User: What surface does this minibinder cover? Its target is the cell wall-active antibiotics response LiaF-like C-terminal domain-containing protein from Crossiella.

Target: MTQPPLESALDLVKTRAQTTLERAVGEGRLTLDEFTAKVDLVFQAPDEAGVRAVVDTLPAPLTPVSTVVSRQSIFDDVARSGRFALPTGATVSSFFGDVELDLRQAVITDPLVEVHTWTWFGDIEVTVPEGVEVEVKSGLVFGDEVVELADVPPVPGAPKIRIKAWTTFGDVRVVSAA

Starting binder: DDDDDIVVVVGDDWARVELNGNTIYFNLRTLTLSFDLRGRKLTRRQRRRVRSVFRRAFLRFLRRRQ

Co-folded model of the target and the binder:
Amino acid sequence: MTQPPLESALDLVKTRAQTTLERAVGEGRLTLDEFTAKVDLVFQAPDEAGVRAVVDTLPAPLTPVSTVVSRQSIFDDVARSGRFALPTGATVSSFFGDVELDLRQAVITDPLVEVHTWTWFGDIEVTVPEGVEVEVKSGLVFGDEVVELADVPPVPGAPKIRIKAWTTFGDVRVVSAA
Amino acid sequence: DDDDDIVVVVGDDWARVELNGNTIYFNLRTLTLSFDLRGRKLTRRQRRRVRSVFRRAFLRFLRRRQ
Repeated sequence: MTQPPLESALDLVKTRAQTTLERAVGEGRLTLDEFTAKVDLVFQAPDEAGVRAVVDTLPAPLTPVSTVVSRQSIFDDVARSGRFALPTGATVSSFFGDVELDLRQAVITDPLVEVHTWTWFGDIEVTVPEGVEVEVKSGLVFGDEVVELADVPPVPGAPKIRIKAWTTFGDVRVVSAA
Repeated sequence: DDDDDIVVVVGDDWARVELNGNTIYFNLRTLTLSFDLRGRKLTRRQRRRVRSVFRRAFLRFLRRRQ
């Protein structure tokens, strides 16, 4: 019982490449947006040489990212963006300030990450990459809630992100961007 | 000058704001809020004003504890 050699060979090479990319994510070598971009390139590759070219772009393990994964303030706005480690249960919050969280360059090694963000008297804005499955649970007392996620299928093997966002006096906005 | 009919009362460990028929109570010791929301919605400007009042009340509370 054999599959056609060309179809089986390319599919197998793509599966191995995706496994390699997933391992690189788990090792902290890729950010979320780097992972989704590289998986897309593997998926689109027309042949084995194209797939190998993508895998060959993987960096050596980077220097350790910051391990400060939660950030809280009473008076100040709190913002997290750029390359940082994001374990499940990370909390980014303020009492009197706005909370801004950009996860596109975050390093996620768990298959599911739950992020908690809240403020009492401020707005919350969370930016996630396209091609990642995102679940939003949010709440507020006075304000508006906007969730604008691009209609882009999740990239296979990308981690799932669960965002819990709460403000009492403010707006909640969760958007995807490239 | 009086932009809105706001009532502010500051106690030793708490502050209360009444605005648009709503009452918002802030426990300064625990940083918790309680609400009686029988009034109209607060505009974005009014929400920022409530924030300013409670922020000032909390700063005053902290100075008294030094």

Advisor: It covers a patch of largely aromatic target loops: Ile74 and Phe75, Phe95 and Phe96, Trp120 and Phe121, Val141 and Phe142, and Thr168 and Phe169, with Asp171 on a strand nearby. The binder meets them with a helix, its third and fourth strands, and loop residues. All structures and outcomes here are predicted by computer rather than measured in a laboratory. Each round modifies the best design so far, called the reference, and is compared with it.

User: What does R55K do in round 1?

Advisor: It leaves the score about level. On the binder's helix, Lys55 lies against target Phe75 and Phe96 as arginine does, but loses the hydrogen bond to the Phe75 backbone, which therefore seems dispensable. The starting design remains the reference.

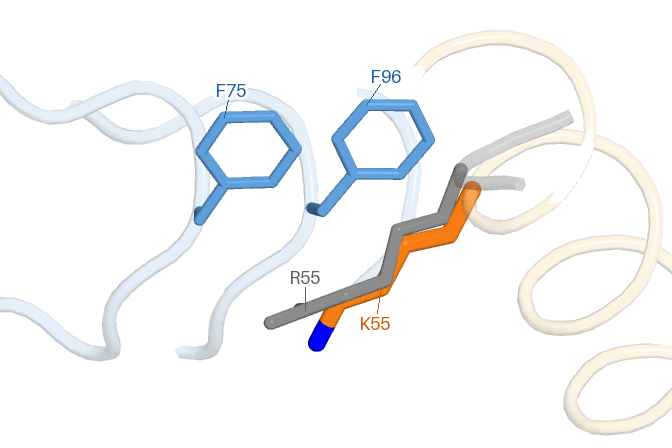
R55K is shown with the old side chain in gray, the new one in orange, and target Phe75 and Phe96 in blue. Only one of the repeated predictions is pictured each time, with dashes for its possible hydrogen bonds; some don't hold up in repeat predictions, and the text doesn't count them.

User: And T32E in round 2?

Advisor: The score hardly moves, and the change is dropped. Neither threonine nor glutamate makes lasting contact with the target from this fourth-strand position.

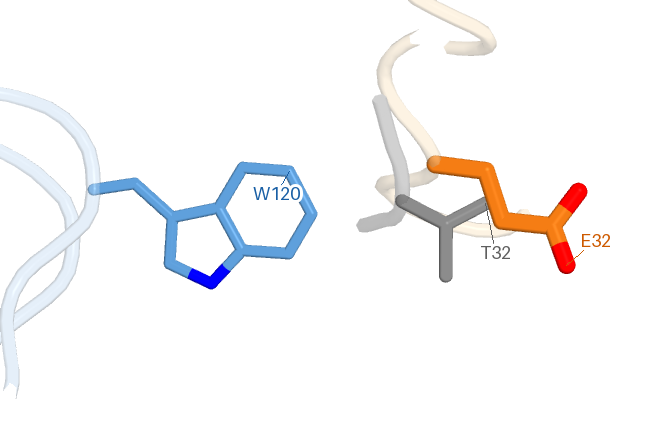
T32E is shown with target Trp120.

User: How does F35V fare in round 3?

Advisor: It roughly ties by the score and is not kept. On the fourth strand, binder Phe35 rests against target Thr168 and Phe169, whereas the smaller valine only grazes Phe142. Binder Phe26 also loses touch with target Phe95.

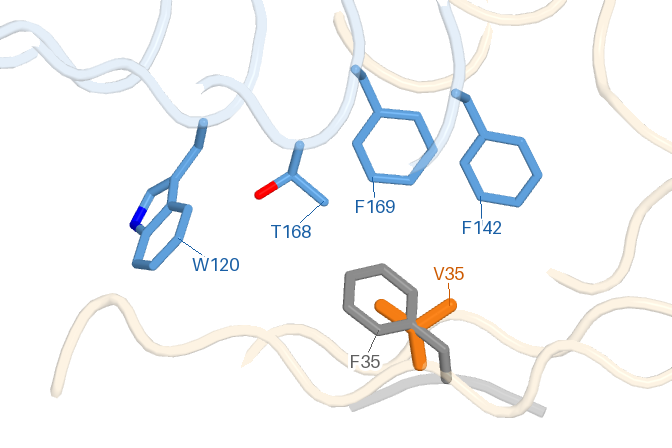
F35V is shown with target Trp120, Phe142, Thr168 and Phe169.

User: What about R47N+F54W+L62W in round 4?

Advisor: This design is inferior by the score and is discarded. In the reference helix, Arg47 lies against target Phe142 and Phe169, hydrogen-bonds to the Phe142 backbone and forms a salt bridge with Asp171. Binder Phe54 meets target Phe121, and binder Leu62 meets target Phe75. The variant cannot be placed reliably on the target. Losing arginine's reach and charge could be responsible, as could crowding by the tryptophans.

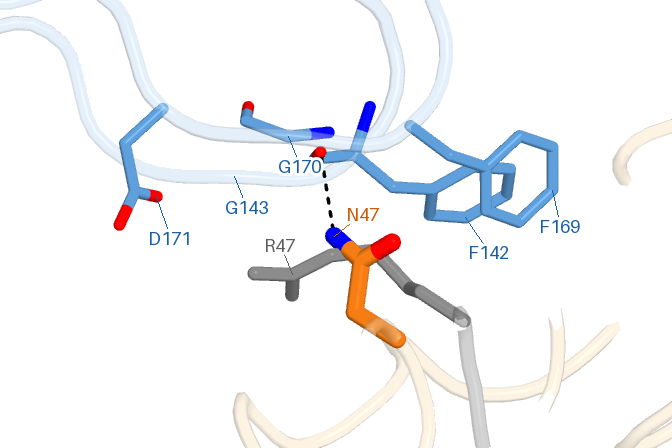
R47N is shown with target Phe142, Gly143, Phe169, Gly170 and Asp171.

User: Round 5 is N22F+L37Y. What happens?

Advisor: The score is much the same, so the reference stands. Binder Phe22, on the third strand, still meets target Phe142, and loop residue Tyr37 still meets target Val141 and Phe142. Binder Lys41 gains a salt bridge to target Asp144, while the fourth strand loses some contact with target Thr168 and Phe169.

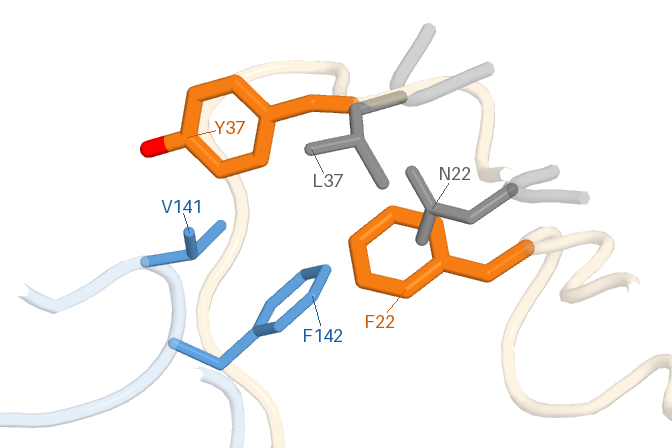
N22F+L37Y is shown with target Val141 and Phe142.

User: And D12R+L31G in round 6?

Advisor: It is level by the score and is set aside. Binder loop position 12 has no stable target contact either way. On the fourth strand, glycine reduces Leu31's packing against target Phe95 to a light brush with Phe95 and Trp120. A new salt bridge from binder Arg48 to target Asp98 may compensate.

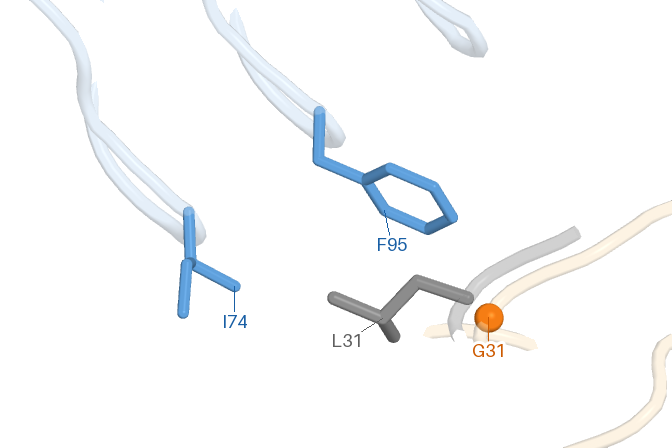
L31G is shown with target Ile74 and Phe95.

User: What comes of L31M+L33F in round 7?

Advisor: Another near tie by the score, so neither is kept. Binder Met31 holds target Phe95 and adds Ile74. Along the same strand, Phe33 keeps target Trp120 and Phe121 but trades Thr168 and Phe169 for Phe95. Packing grows elsewhere, while binder Arg55 loses its hydrogen bond.

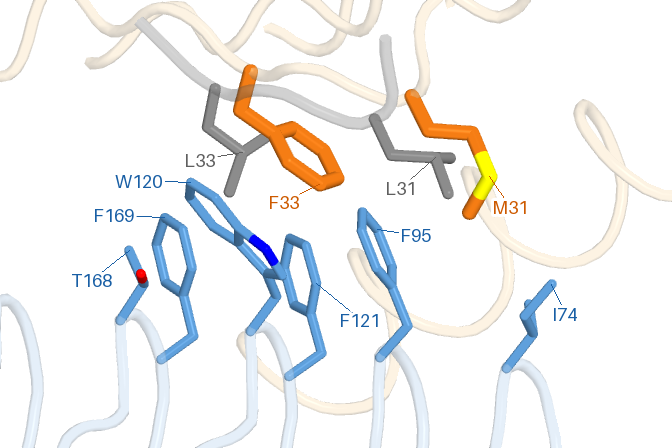
L31M+L33F is shown with target Ile74, Phe95, Trp120, Phe121, Thr168 and Phe169.

User: How about F26L+L31M+L37V in round 8?

Advisor: It is superior by the score and becomes the reference. On the third strand, binder Phe26 covers target Phe95 and Phe96, while Leu26 only skims Phe95. Binder Met31 reaches both rings, where leucine reaches just Phe95. Binder Val37 keeps target Phe142 but loses Val141. Flexible methionine may use space that Phe26 vacates, though no single change can take the credit.

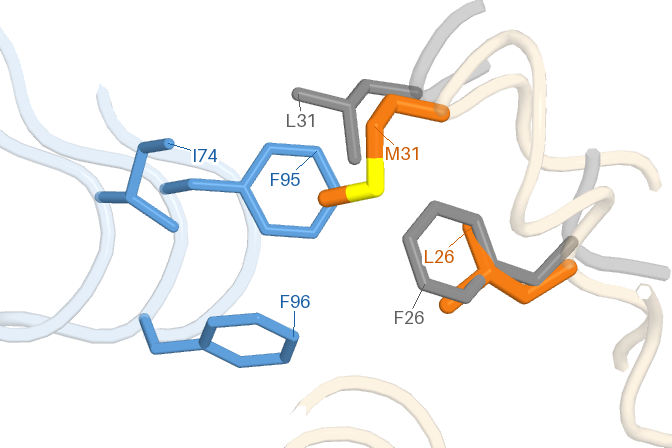
F26L+L31M is shown with target Ile74, Phe95 and Phe96.

User: What does L33F+F54I+F58M do in round 9?

Advisor: By the score it is inferior, and it is dropped. Binder Phe33 exchanges target Thr168 for Phe95. On the helix, Ile54 adds target Phe96 to Phe121, while Met58 keeps target Phe75 and Phe96 but loses Ile74. Binder Met31 also loses target Phe96. The helix's rings may suit this aromatic surface better than their replacements, but their effect is not isolated.

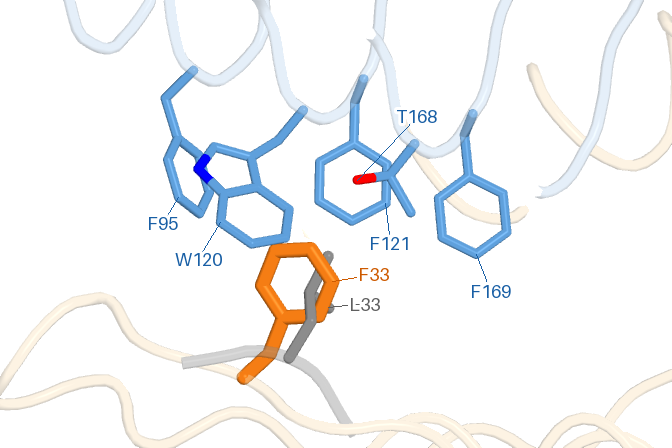
L33F is shown with target Phe95, Trp120, Phe121, Thr168 and Phe169.

User: And N22Y+R47V+R51L in round 10?

Advisor: It is far inferior by the score and is rejected. In the reference, binder Asn22 touches target Phe142, and binder Arg47 bonds to that residue's backbone and to target Asp171. The helix's Arg51 lies across target Phe96 and Phe121, bonding to the Phe121 backbone and Asp98. The variant has no trustworthy modelled placement. As in round 4, removing Arg47 is a plausible but unproven cause.

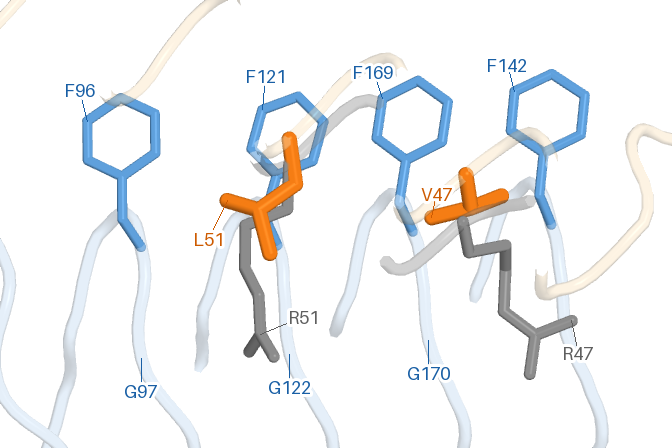
R47V+R51L is shown with target Phe96, Gly97, Phe121, Gly122, Phe142, Phe169 and Gly170.

User: Round 11 is L26F+L59A. How does it compare?

Advisor: It is about even by the score, leaving the reference in place. Binder Phe26 regains target Phe95 and Phe96, as binder Met31 shifts from Phe96 to target Ile74. On the helix, the short Ala59 gives up leucine's contact with target Phe75. Gain and loss may cancel.

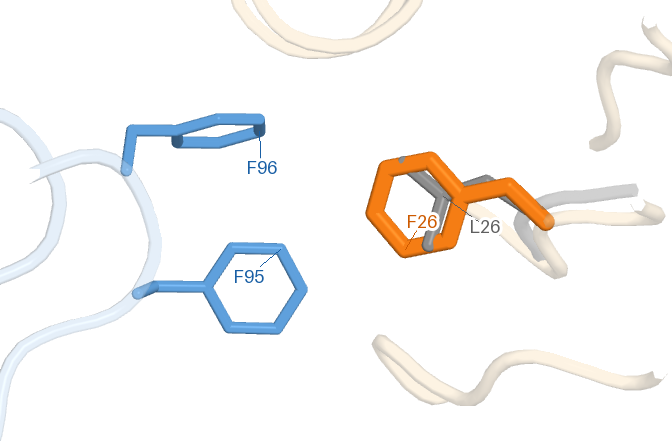
L26F is shown with target Phe95 and Phe96.

User: What about F35Y+V50I+L59Y in round 12?

Advisor: The score barely shifts, and none is carried forward. Binder Tyr35 retains target Val141 and Thr168, and binder Tyr59 retains target Phe75, so the tyrosines find no new partners. Helix position 50 switches from target Phe169 to Phe121.

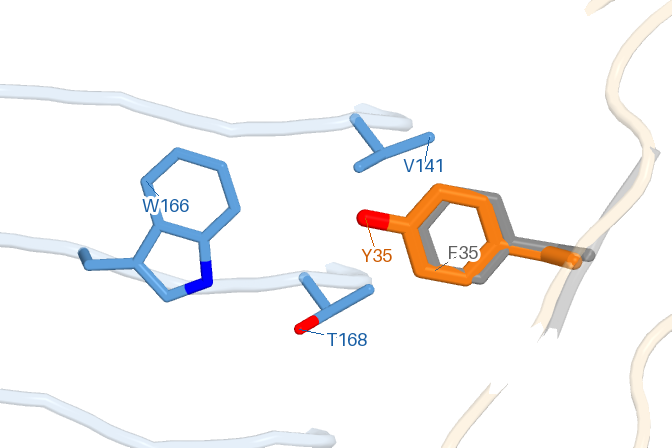
F35Y is shown with target Val141, Trp166 and Thr168.

User: And T32G in round 13?

Advisor: It is on a par by the score and is not adopted. Binder position 32 again has no persistent target contact, and even glycine, usually unfavorable in strands, is tolerated.

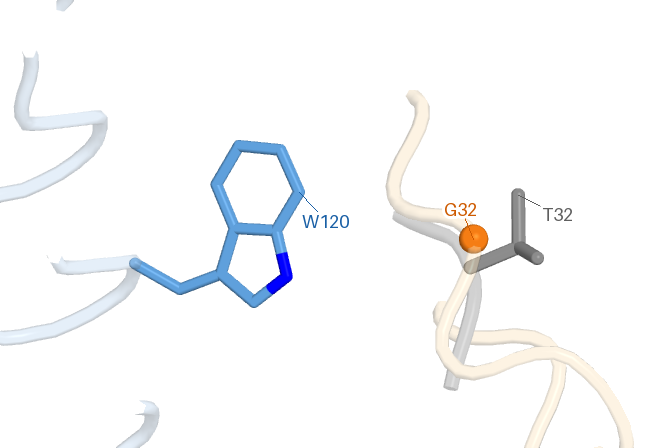
T32G is shown with target Trp120.

User: How does L33M fare in round 14?

Advisor: The score is essentially unchanged, so leucine stays. Binder Met33 keeps target Trp120, Phe121 and Thr168 and also reaches Phe169, without evident benefit.

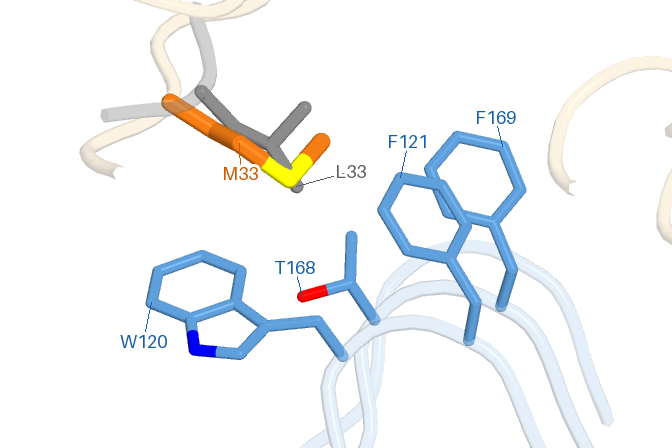
L33M is shown with target Trp120, Phe121, Thr168 and Phe169.

User: What comes of V37L+L59R in round 15?

Advisor: It roughly matches the reference by the score and is left behind. Binder Leu37 and Arg59 preserve the contacts with target Phe142 and Phe75, respectively. Salt bridges appear from binder Lys41 to target Asp144 and from binder Arg48 to target Asp98 and Asp123, while binder Arg47 loses its hydrogen bond. Such bridges may add little because water competes for the charges.

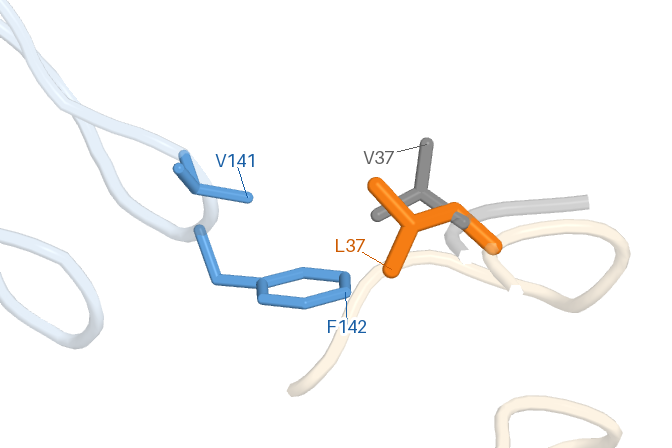
V37L is shown with target Val141 and Phe142.

User: And F35V in round 16?

Advisor: It is far superior by the score and becomes the reference. Binder Phe35 touches target Val141 and Thr168, whereas Val35 nestles among Val141, Phe142 and Phe169. Binder Leu26, Leu33 and Val50 gain target Trp120, Phe169 and Phe121, respectively. Binder Met31 loses target Phe96, and binder Arg47 loses target Gly170 and the hydrogen bond to Phe142.

Compact, strand-favoring valine may let the surfaces settle together. The same change is neutral in round 3, so its benefit appears to depend on one or more of the round 8 changes.

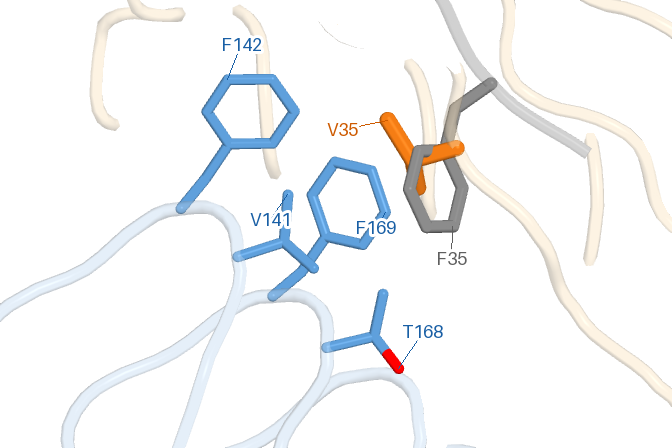
F35V is shown with target Val141, Phe142, Thr168 and Phe169.

User: What does V17I+R51M do in round 17?

Advisor: The pair is superior by the score, and both enter the reference. Binder position 17, on the second strand, has no sustained target contact before or after. Binder Met51 stays against target Phe96 and Phe121, giving up the hydrogen bond that Arg51 now makes to the Phe96 backbone. Binder Arg47 recovers its bond to the target Phe142 backbone. Uncharged methionine may suit the rings better, though Ile17 could contribute through the binder's fold.

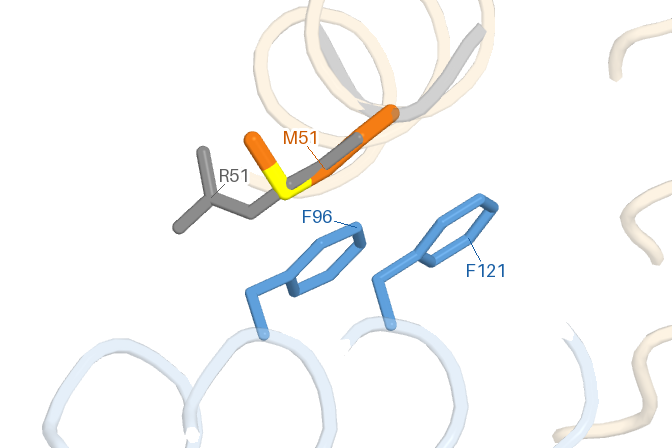
R51M is shown with target Phe96 and Phe121.

User: Which design is best overall?

Advisor: The one carrying V17I+F26L+L31M+F35V+L37V+R51M. It is far superior to the start by the score, and its interface is predicted with confidence.

Final binder: DDDDDIVVVVGDDWARIELNGNTIYLNLRTMTLSVDVRGRKLTRRQRRRVMSVFRRAFLRFLRRRQ

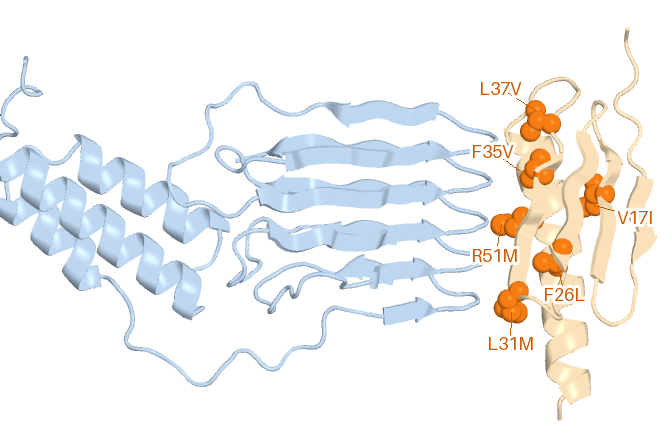
The whole final complex is shown with the target in pale blue, the binder in pale orange, and side chains that differ from the start as orange spheres.

User: What does this target want from a binder?

Advisor: The predictions favor a hydrophobic face fitted around the target's rings. On the binder's strands, that means moderate or small side chains: Leu26 against target Trp120, Met31 against Phe95, leucine or methionine at 33 against Trp120 and Phe121, and, in that setting, Val35 against Val141, Phe142 and Phe169.

On the binder's helix, they favor Val50, Met51, Phe54 and Phe58 over the aromatic loops. Polar anchoring comes from binder Arg47, which reaches the target Phe142 backbone, and binder Arg44, which pairs with target Asp171. Binder positions 32 and 59 tolerate varied side chains.

The predictions argue against replacing binder Arg47, or Phe54 and Phe58 together, although both cautions rest on combined changes. Extra rings and salt bridges bring no consistent gain, so the modelled fit among neighboring side chains seems to matter more than added bulk or charge.